# Minibinder design against a bacterial Trm112 family protein

Target, a bacterial Trm112 family protein: MRAEVSLHPCPKGSLLKPLIPKPMIDKELLEILVCPETGEPLEEAGREIIVRLNELVELGTLVDRSGERVSEKIEGGLICRGGEYLYPVRENIPILLIENSIPVA

Starting binder: PSPLPEEVEELIEEFEKILEELEEDMPLEEVKEKLGKINVEFAERLSKLKIKRRAARIAQKRFYKMFQRVLEKARRKQ

Predicted structure:
């Protein structure tokens, strides 16, 4: 699928803008989890990144490292400090598989 | 809904047993260290099975439920 940059901003989903709740992952759990690719510590992604990724999900243009389109909005994500990839969090469960990570840098 | 592949079910059961064998009187910091290593090994072995996204999500859900239970039990130290 060719990705094209639009001259116009993405359609606004203002009616259903998600409220991103408080941190979805227990802090002590985060201290234990590490990036499965690099072994580096993880932290929760900020709201700004999640909102941006979900806009791409709605446009149908977000692809993870498996090459498959991410068709469901994500509730949150974990990234390495300064990392290139985000691991989605769904139903308070981190999906720590390299093939399901999403490029963010 | 399709059943989980047998190899996925076997992997989950193996790691559930490993998690259940963590000792209750073990210090919290030792439990955390072991949980970290167990998590890395589970993720590596699950990735090698090359399974569909749905099955991977189910496996991760079952693993992290037990993982969190073990961590909470160790915190209580009762």
């Amino acid at each position: 699928m060719r990705a094209e940059v639009s001259l116009h901003p993405c359609p606004k989903g203002s009616l259903l803008k998600p409220l991103i709740p408080k941190p979805m992952i227990d802090k002590e759990l985060l201290e234990i989890l590490v990036c499965p690719e690099t072994g580096e510590p993880l932290e929760e992604a900020g709201r700004e990144i999640i909102v941006r990724l979900n806009e791409l999900v709605e446009l149908g243009t977000l692809v993870d490292r498996s090459g498959e389109r991410v068709s469901e909005k994500i509730e949150g994500g974990l990234i390495c400090r300064g990392g290139e990839y985000l691991y989605p969090v769904r139903e308070n469960i981190p999906i720590l598989l390299i093939e399901n990570s999403i490029p963010v840098a | 809904p399709s059943p989980l592949p047998e190899e996925v079910e076997e992997l989950i059961e193996e790691f559930e047993k490993i998690l259940e064998e963590l000792e209750e009187d073990m210090p919290l910091e030792e439990v955390k260290e072991k949980l970290g290593k167990i998590n890395v090994e589970f993720a590596e072995r699950l990735s090698k099975l090359k399974i569909k996204r749905r099955a991977a999500r189910i496996a991760q859900k079952r693993f992290y439920k037990m993982f969190q239970r073990v961590l909470e039990k160790a915190r209580r130290k009762q």

All structures and binding outcomes here are computed predictions rather than measurements.

1. The first design makes two replacements in binder helix 3, A56F and Y64E. A56 only grazes target L97, while Y64 rests against target L33, I93 and P94. Predicted binding after the pair is far weaker, so the starting binder stays. The variant cannot be placed reliably on the target. A carboxylate probably suits the tyrosine's nonpolar site poorly, but the bulky phenylalanine could also contribute.

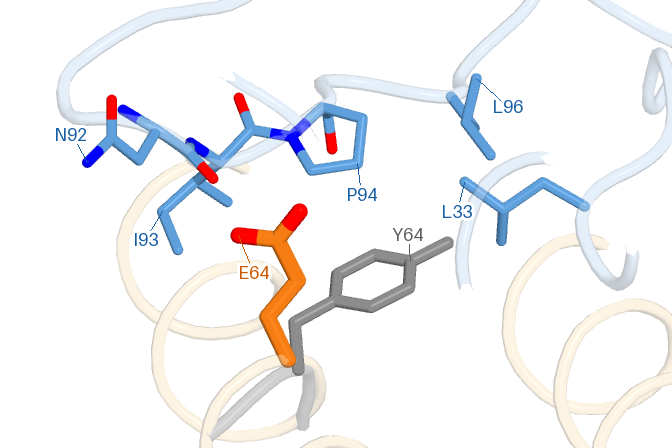
Y64E overlaid on the earlier pose near target L33, I93 and P94, with the old side chain gray, the new one orange and target residues blue. Only one of the repeated predictions is pictured each time, with dashes for its possible hydrogen bonds; only those that persist from model to model count as bonds in the text.

2. N39Y and S47E change binder helix 2. N39 lightly brushes target L33, V34 and L96, and S47 hydrogen-bonds to target E99. Compared with the best design so far, the variant is predicted to bind tighter, and both replacements carry forward. Y39 lies against target L33 and L96 and hydrogen-bonds to the P94 backbone. E47 meets target L97 and I98 and hydrogen-bonds to the I98 and E99 backbone, despite E99's like charge. Either replacement could explain the gain, since each combines added packing with backbone bonds.

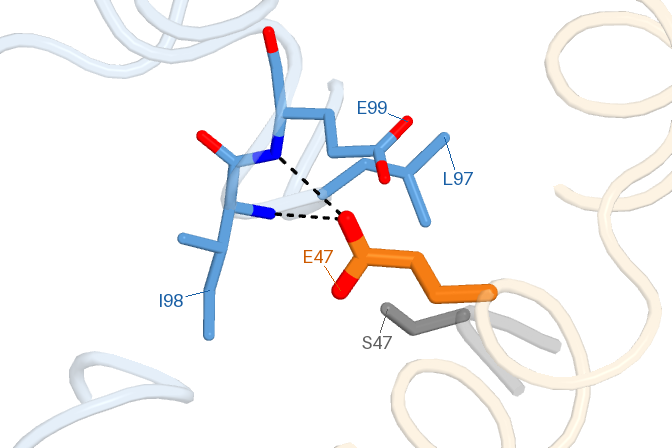
S47E beside target L97, I98 and E99.

3. This design combines E47R, Y64V and R75I. E47 holds the target backbone at I98 and E99, Y64 now touches target L29, I93 and P94, and R75, late in helix 3, forms salt bridges with target D26 and E28. Versus the best design so far, the combination is modelled to bind far worse and is dropped. No dependable bound structure emerges, perhaps because three attachment points change at once.

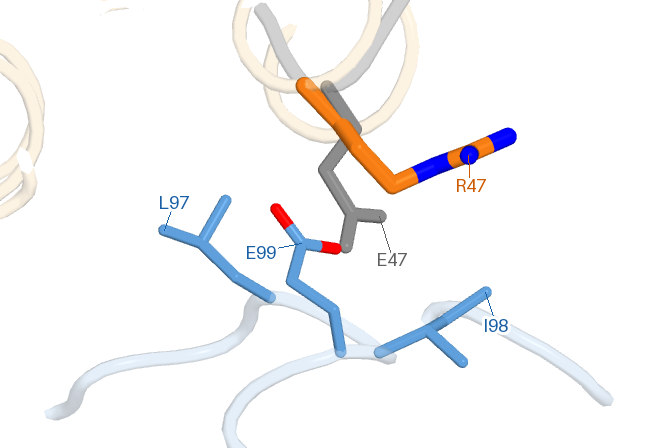
E47R with target L97, I98 and E99.

4. M26L alters a binder loop residue with no lasting target contact. K61R alters a helix 3 lysine that pairs with target E91 and leans on target I93. The pair is predicted to leave binding about level with the best design so far and is not kept. R61 makes the same contacts, suggesting that either long, positive side chain serves. Binder K50 gains a salt bridge to target E99, while binder Q60 loses its packing against target L96.

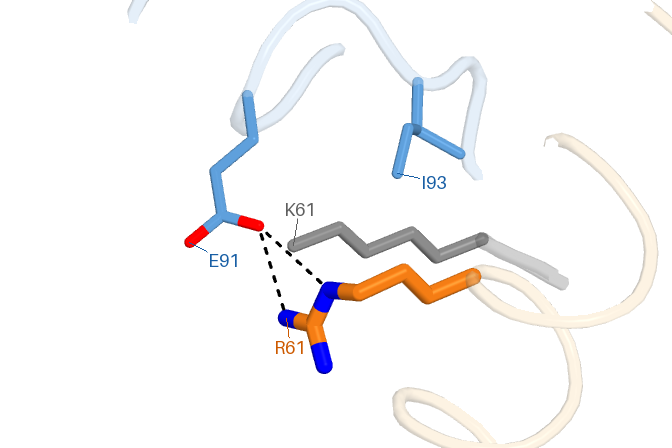
K61R beside target E91 and I93.

5. Next come E44K and R53E. E44, in helix 2, skims target P36. R53, in helix 3, forms salt bridges with target D64 and E68 and hydrogen bonds with target S66 and N100. This variant is expected to bind about as tightly as the best design so far, which stays. K44 remains peripheral, and E53 simply rests on target N100. The lost salt bridges may matter less than they appear to, unless E44K compensates.

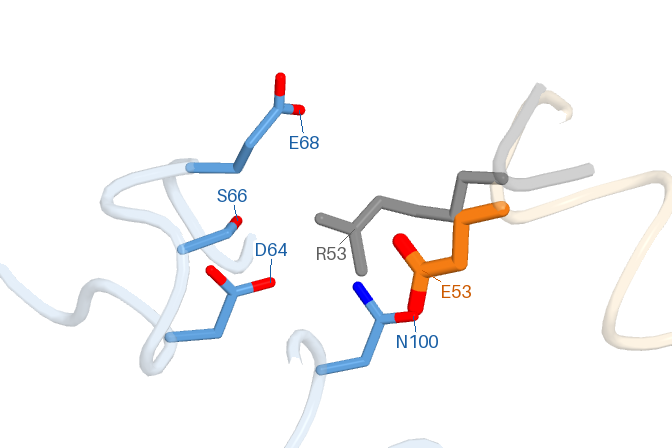
R53E among target D64, S66, E68 and N100.

6. K61R is paired with R75K, changing the binder residues that bridge to target E91 and to target D26 and E28, respectively. Computed binding after these replacements is about the same, and neither is kept. R61 preserves the lysine's contacts, while K75 holds target E28 but loses D26. One salt bridge may be enough at this end of the helix.

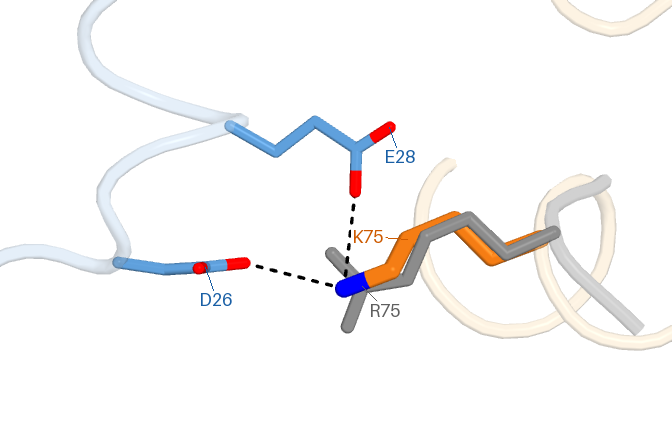
R75K beside target D26 and E28.

7. Y64E and Q68A sit a turn apart in helix 3. Y64 covers target L29, I93 and P94, and Q68 also touches L29. Set against the best design so far, the variant is predicted to bind far more weakly and is discarded. Its position on the target is unresolved, as in design 1. The shared Y64E is the likely cause, though neither design isolates it.

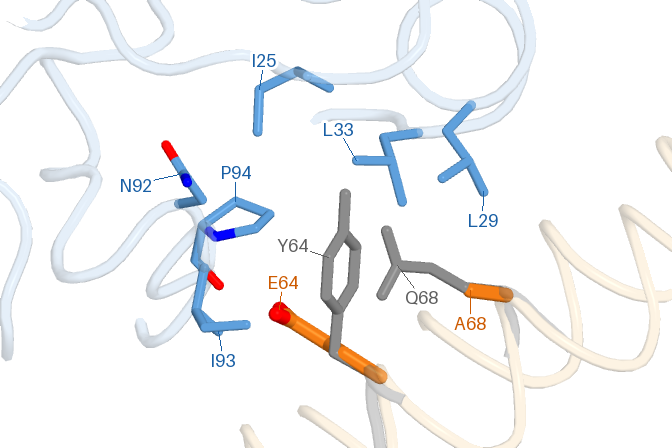
Y64E and Q68A overlaid on the earlier pose near target L29, L33, I93 and P94.

8. K32R and E47K both fall in helix 2. K32 pairs with target E28 and E31 and touches I32, while E47 lies along target L97 to E99. Versus the best design so far, this design binds far worse in the prediction and is dropped. R32 retains target E31 and I32, but K47 hardly reaches target E99. Lysine cannot accept hydrogen bonds from backbone NH groups as glutamate can, which may explain the decline, although R32 also gives up target E28.

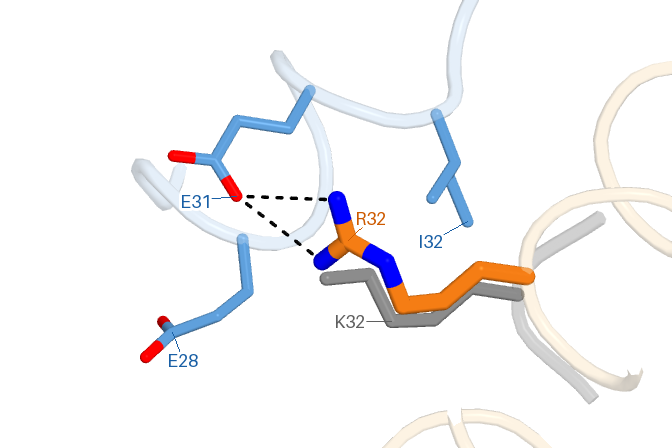
K32R with target E28, E31 and I32.

9. Y64K alone replaces the ring lying on target L29, I93 and P94. It is predicted to make a poorer binder than the best design so far, so tyrosine stays. K64 reaches the same residues and hydrogen-bonds to the target N92 backbone, but binder Q60 loses its hold on target I95 and L96. A slender, charged chain probably covers this nonpolar patch less well than a broad ring.

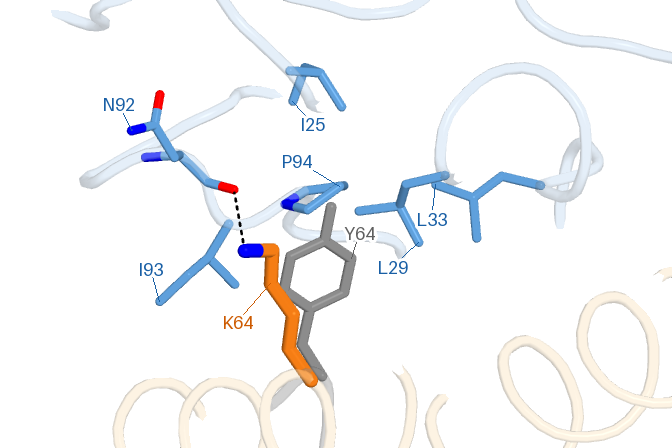
Y64K near target L29, N92, I93 and P94.

10. Y39F removes the hydroxyl from a tyrosine bonded to the target P94 backbone, and R53Q removes the charge facing target D64 and E68. The variant's predicted affinity roughly matches that of the best design so far, which is retained. F39 still lies against target L33 and L96, and Q53 hydrogen-bonds to target N100. The ring at binder position 39 seems to matter more than its hydroxyl.

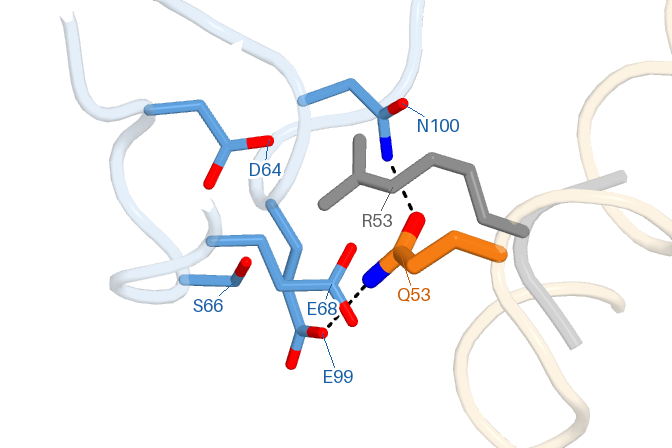
R53Q among target D64, S66, E68 and N100.

11. E47R, R53D and Y64M change the binder residues facing, in turn, the target backbone at I98 and E99, the acidic D64 and E68, and the patch around I93. Modelled binding after these replacements is weaker, and none is kept. R47 only brushes target I98, D53 hydrogen-bonds to target N100, and M64 touches target L33, I93 and P94. Losing the glutamate's backbone bonds and the aromatic ring plausibly hurts, but the effects cannot be separated.

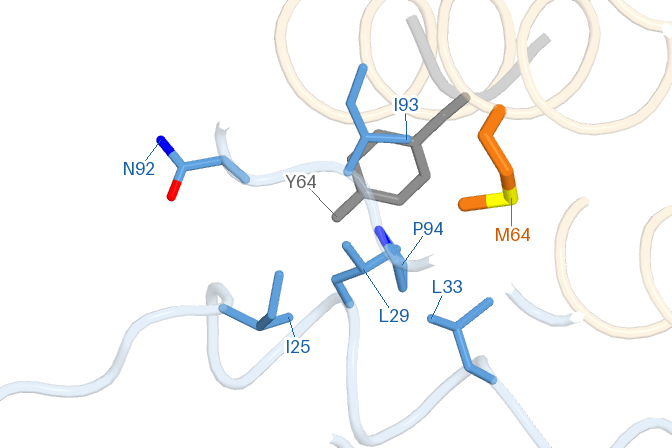
Y64M near target L29, L33, I93 and P94.

12. E44I and E47V make two helix 2 glutamates nonpolar. E44 skims target P36, and E47 bonds to the target backbone at I98 and E99. Compared with the best design so far, the variant is predicted to bind more weakly and is set aside. I44 adds no contact, while V47 touches target L97 and E99 without the hydrogen bonds. Packing alone appears insufficient there.

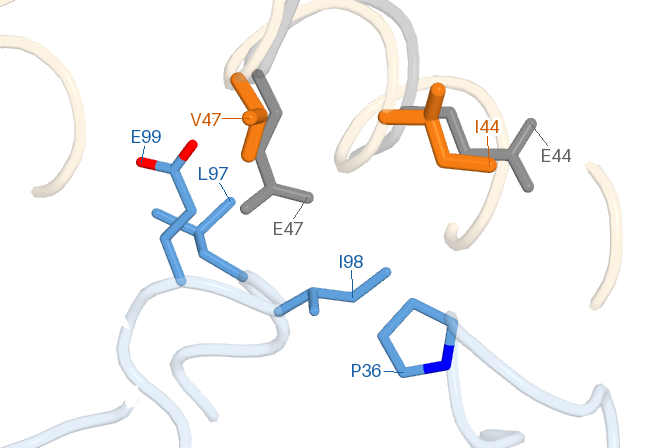
E47V and E44I with target P36, L97, I98 and E99.

13. K61R comes with K65E in helix 3. K61 engages target E91 and I93, whereas K65 has no persistent partner. Versus the best design so far, the pair is computed to bind better, and both carry forward. R61 keeps the same partners, E65 has none, and binder Y64 gains a hydrogen bond to the target N92 backbone as Q60 and F67 lose some contacts. Earlier designs with K61R changed little, hinting at K65E or the combination, but the contacts offer no clear explanation.

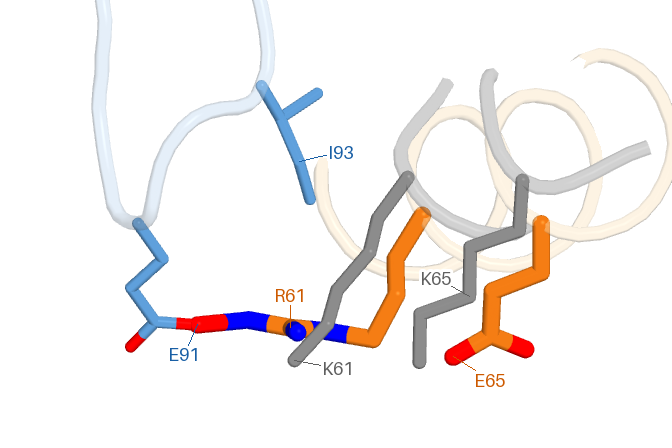
K61R and K65E with target E91 and I93.

14. Q68M replaces a helix 3 glutamine that at this stage has no stable target contact. It is predicted to make a better binder than the best design so far and is kept. M68 settles against target L29, and binder Y39 gains packing against target P94. Methionine's flexible, nonpolar chain probably suits the leucine better than a polar amide does.

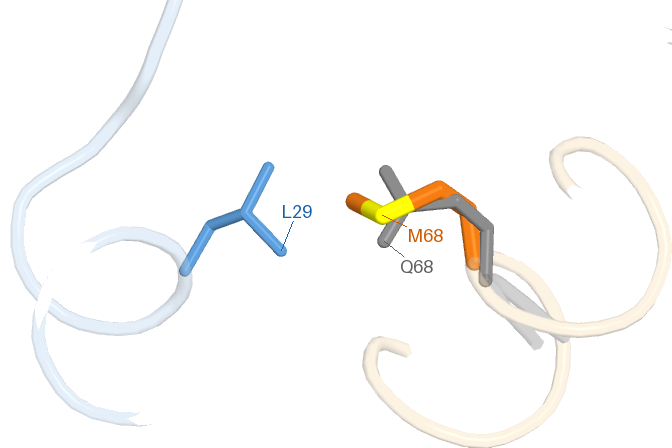
Q68M beside target L29.

15. R54K and E72A also lie in binder helix 3. R54 has no regular partner, and binder E72 sits near the like-charged target D26. The variant is expected to bind about as tightly as the best design so far and is not adopted. Neither new residue engages the target, so any repulsion relieved was probably small.

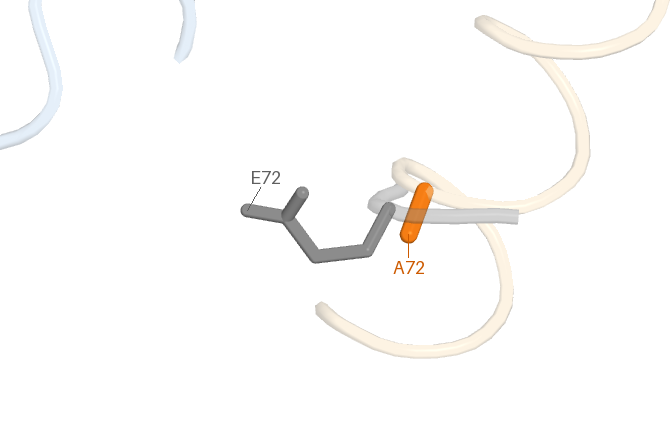
Binder E72A, with no target residue close enough to draw.

16. This design joins K37E in helix 2 with R53E and R54K. Only R53 has steady contacts, with target D64, S66, E68 and N100. Predicted binding after the three replacements is weaker, and they are dropped. E53 merely grazes target R90, the other two remain unengaged, and the packing gained in design 14 disappears. Since design 5 tolerated R53E alongside E44K, the larger shift toward negative charge against an acidic target may be responsible here.

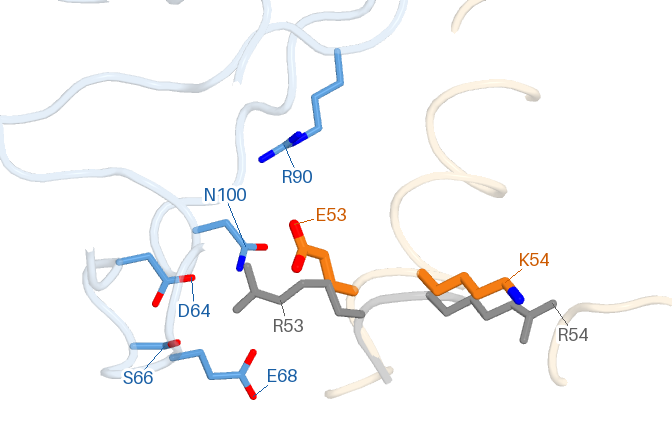
R53E and R54K near target D64, S66, E68, R90 and N100.

17. P1S, A43G and Q60L are made together. P1, at the binder's N terminus, has no lasting target contact, A43 in helix 2 touches target L96, and Q60 in helix 3 lies against target I95 and L97. Set against the best design so far, the variant is predicted to bind tighter, and all three are kept. S1 stays free, G43 skims target L97, and L60 nestles against target I93 and I95. Leucine's fit to these isoleucines is a plausible reason, though no replacement is isolated.

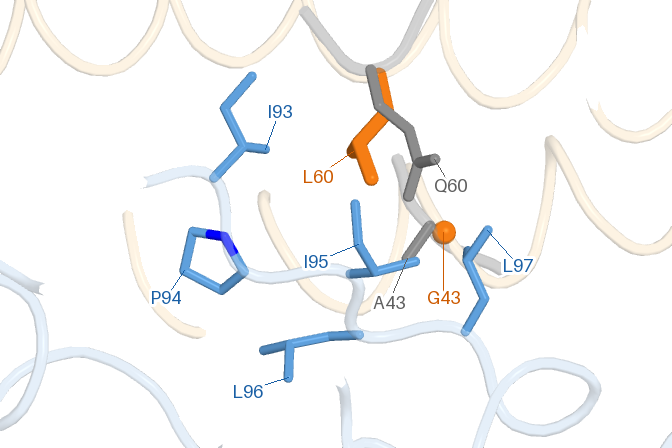
Q60L and A43G along target I93 to L97.

Design 17 is the best overall and is predicted to bind far better than the start. It carries P1S, N39Y, A43G, S47E, Q60L, K61R, K65E and Q68M.

Final binder: SSPLPEEVEELIEEFEKILEELEEDMPLEEVKEKLGKIYVEFGERLEKLKIKRRAARIALRRFYEMFMRVLEKARRKQ

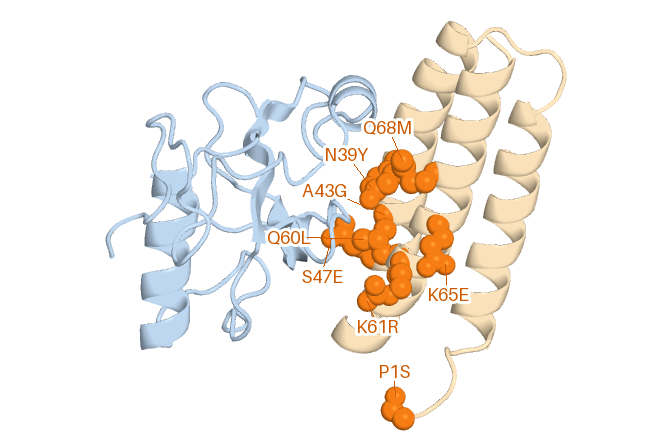
The final complex, with the target pale blue, the binder pale orange and side chains that differ from the start as orange spheres.

The predictions favor a binder that covers the target's nonpolar surface at L29, I32, L33 and I93 to L97. On the binder, that means tyrosine at 64, an aromatic ring at 39 and methionine at 68, supported by F67 and L71, which were never varied. Leucine at 60 also seems suitable. Glutamate is favored at binder position 47, apparently for its hydrogen bonds to the target backbone at I98 and E99, although it was always changed alongside other residues.

Around this core, positive side chains at binder positions 32, 53, 57, 61 and 75 meet target acids. Lysine or arginine appears acceptable at 61 and 75, and 53 can give up its charge in some combinations. The predictions argue against charged or smaller residues at 64, against positive residues or valine at 47 and, more tentatively, against making 37 and 53 acidic together.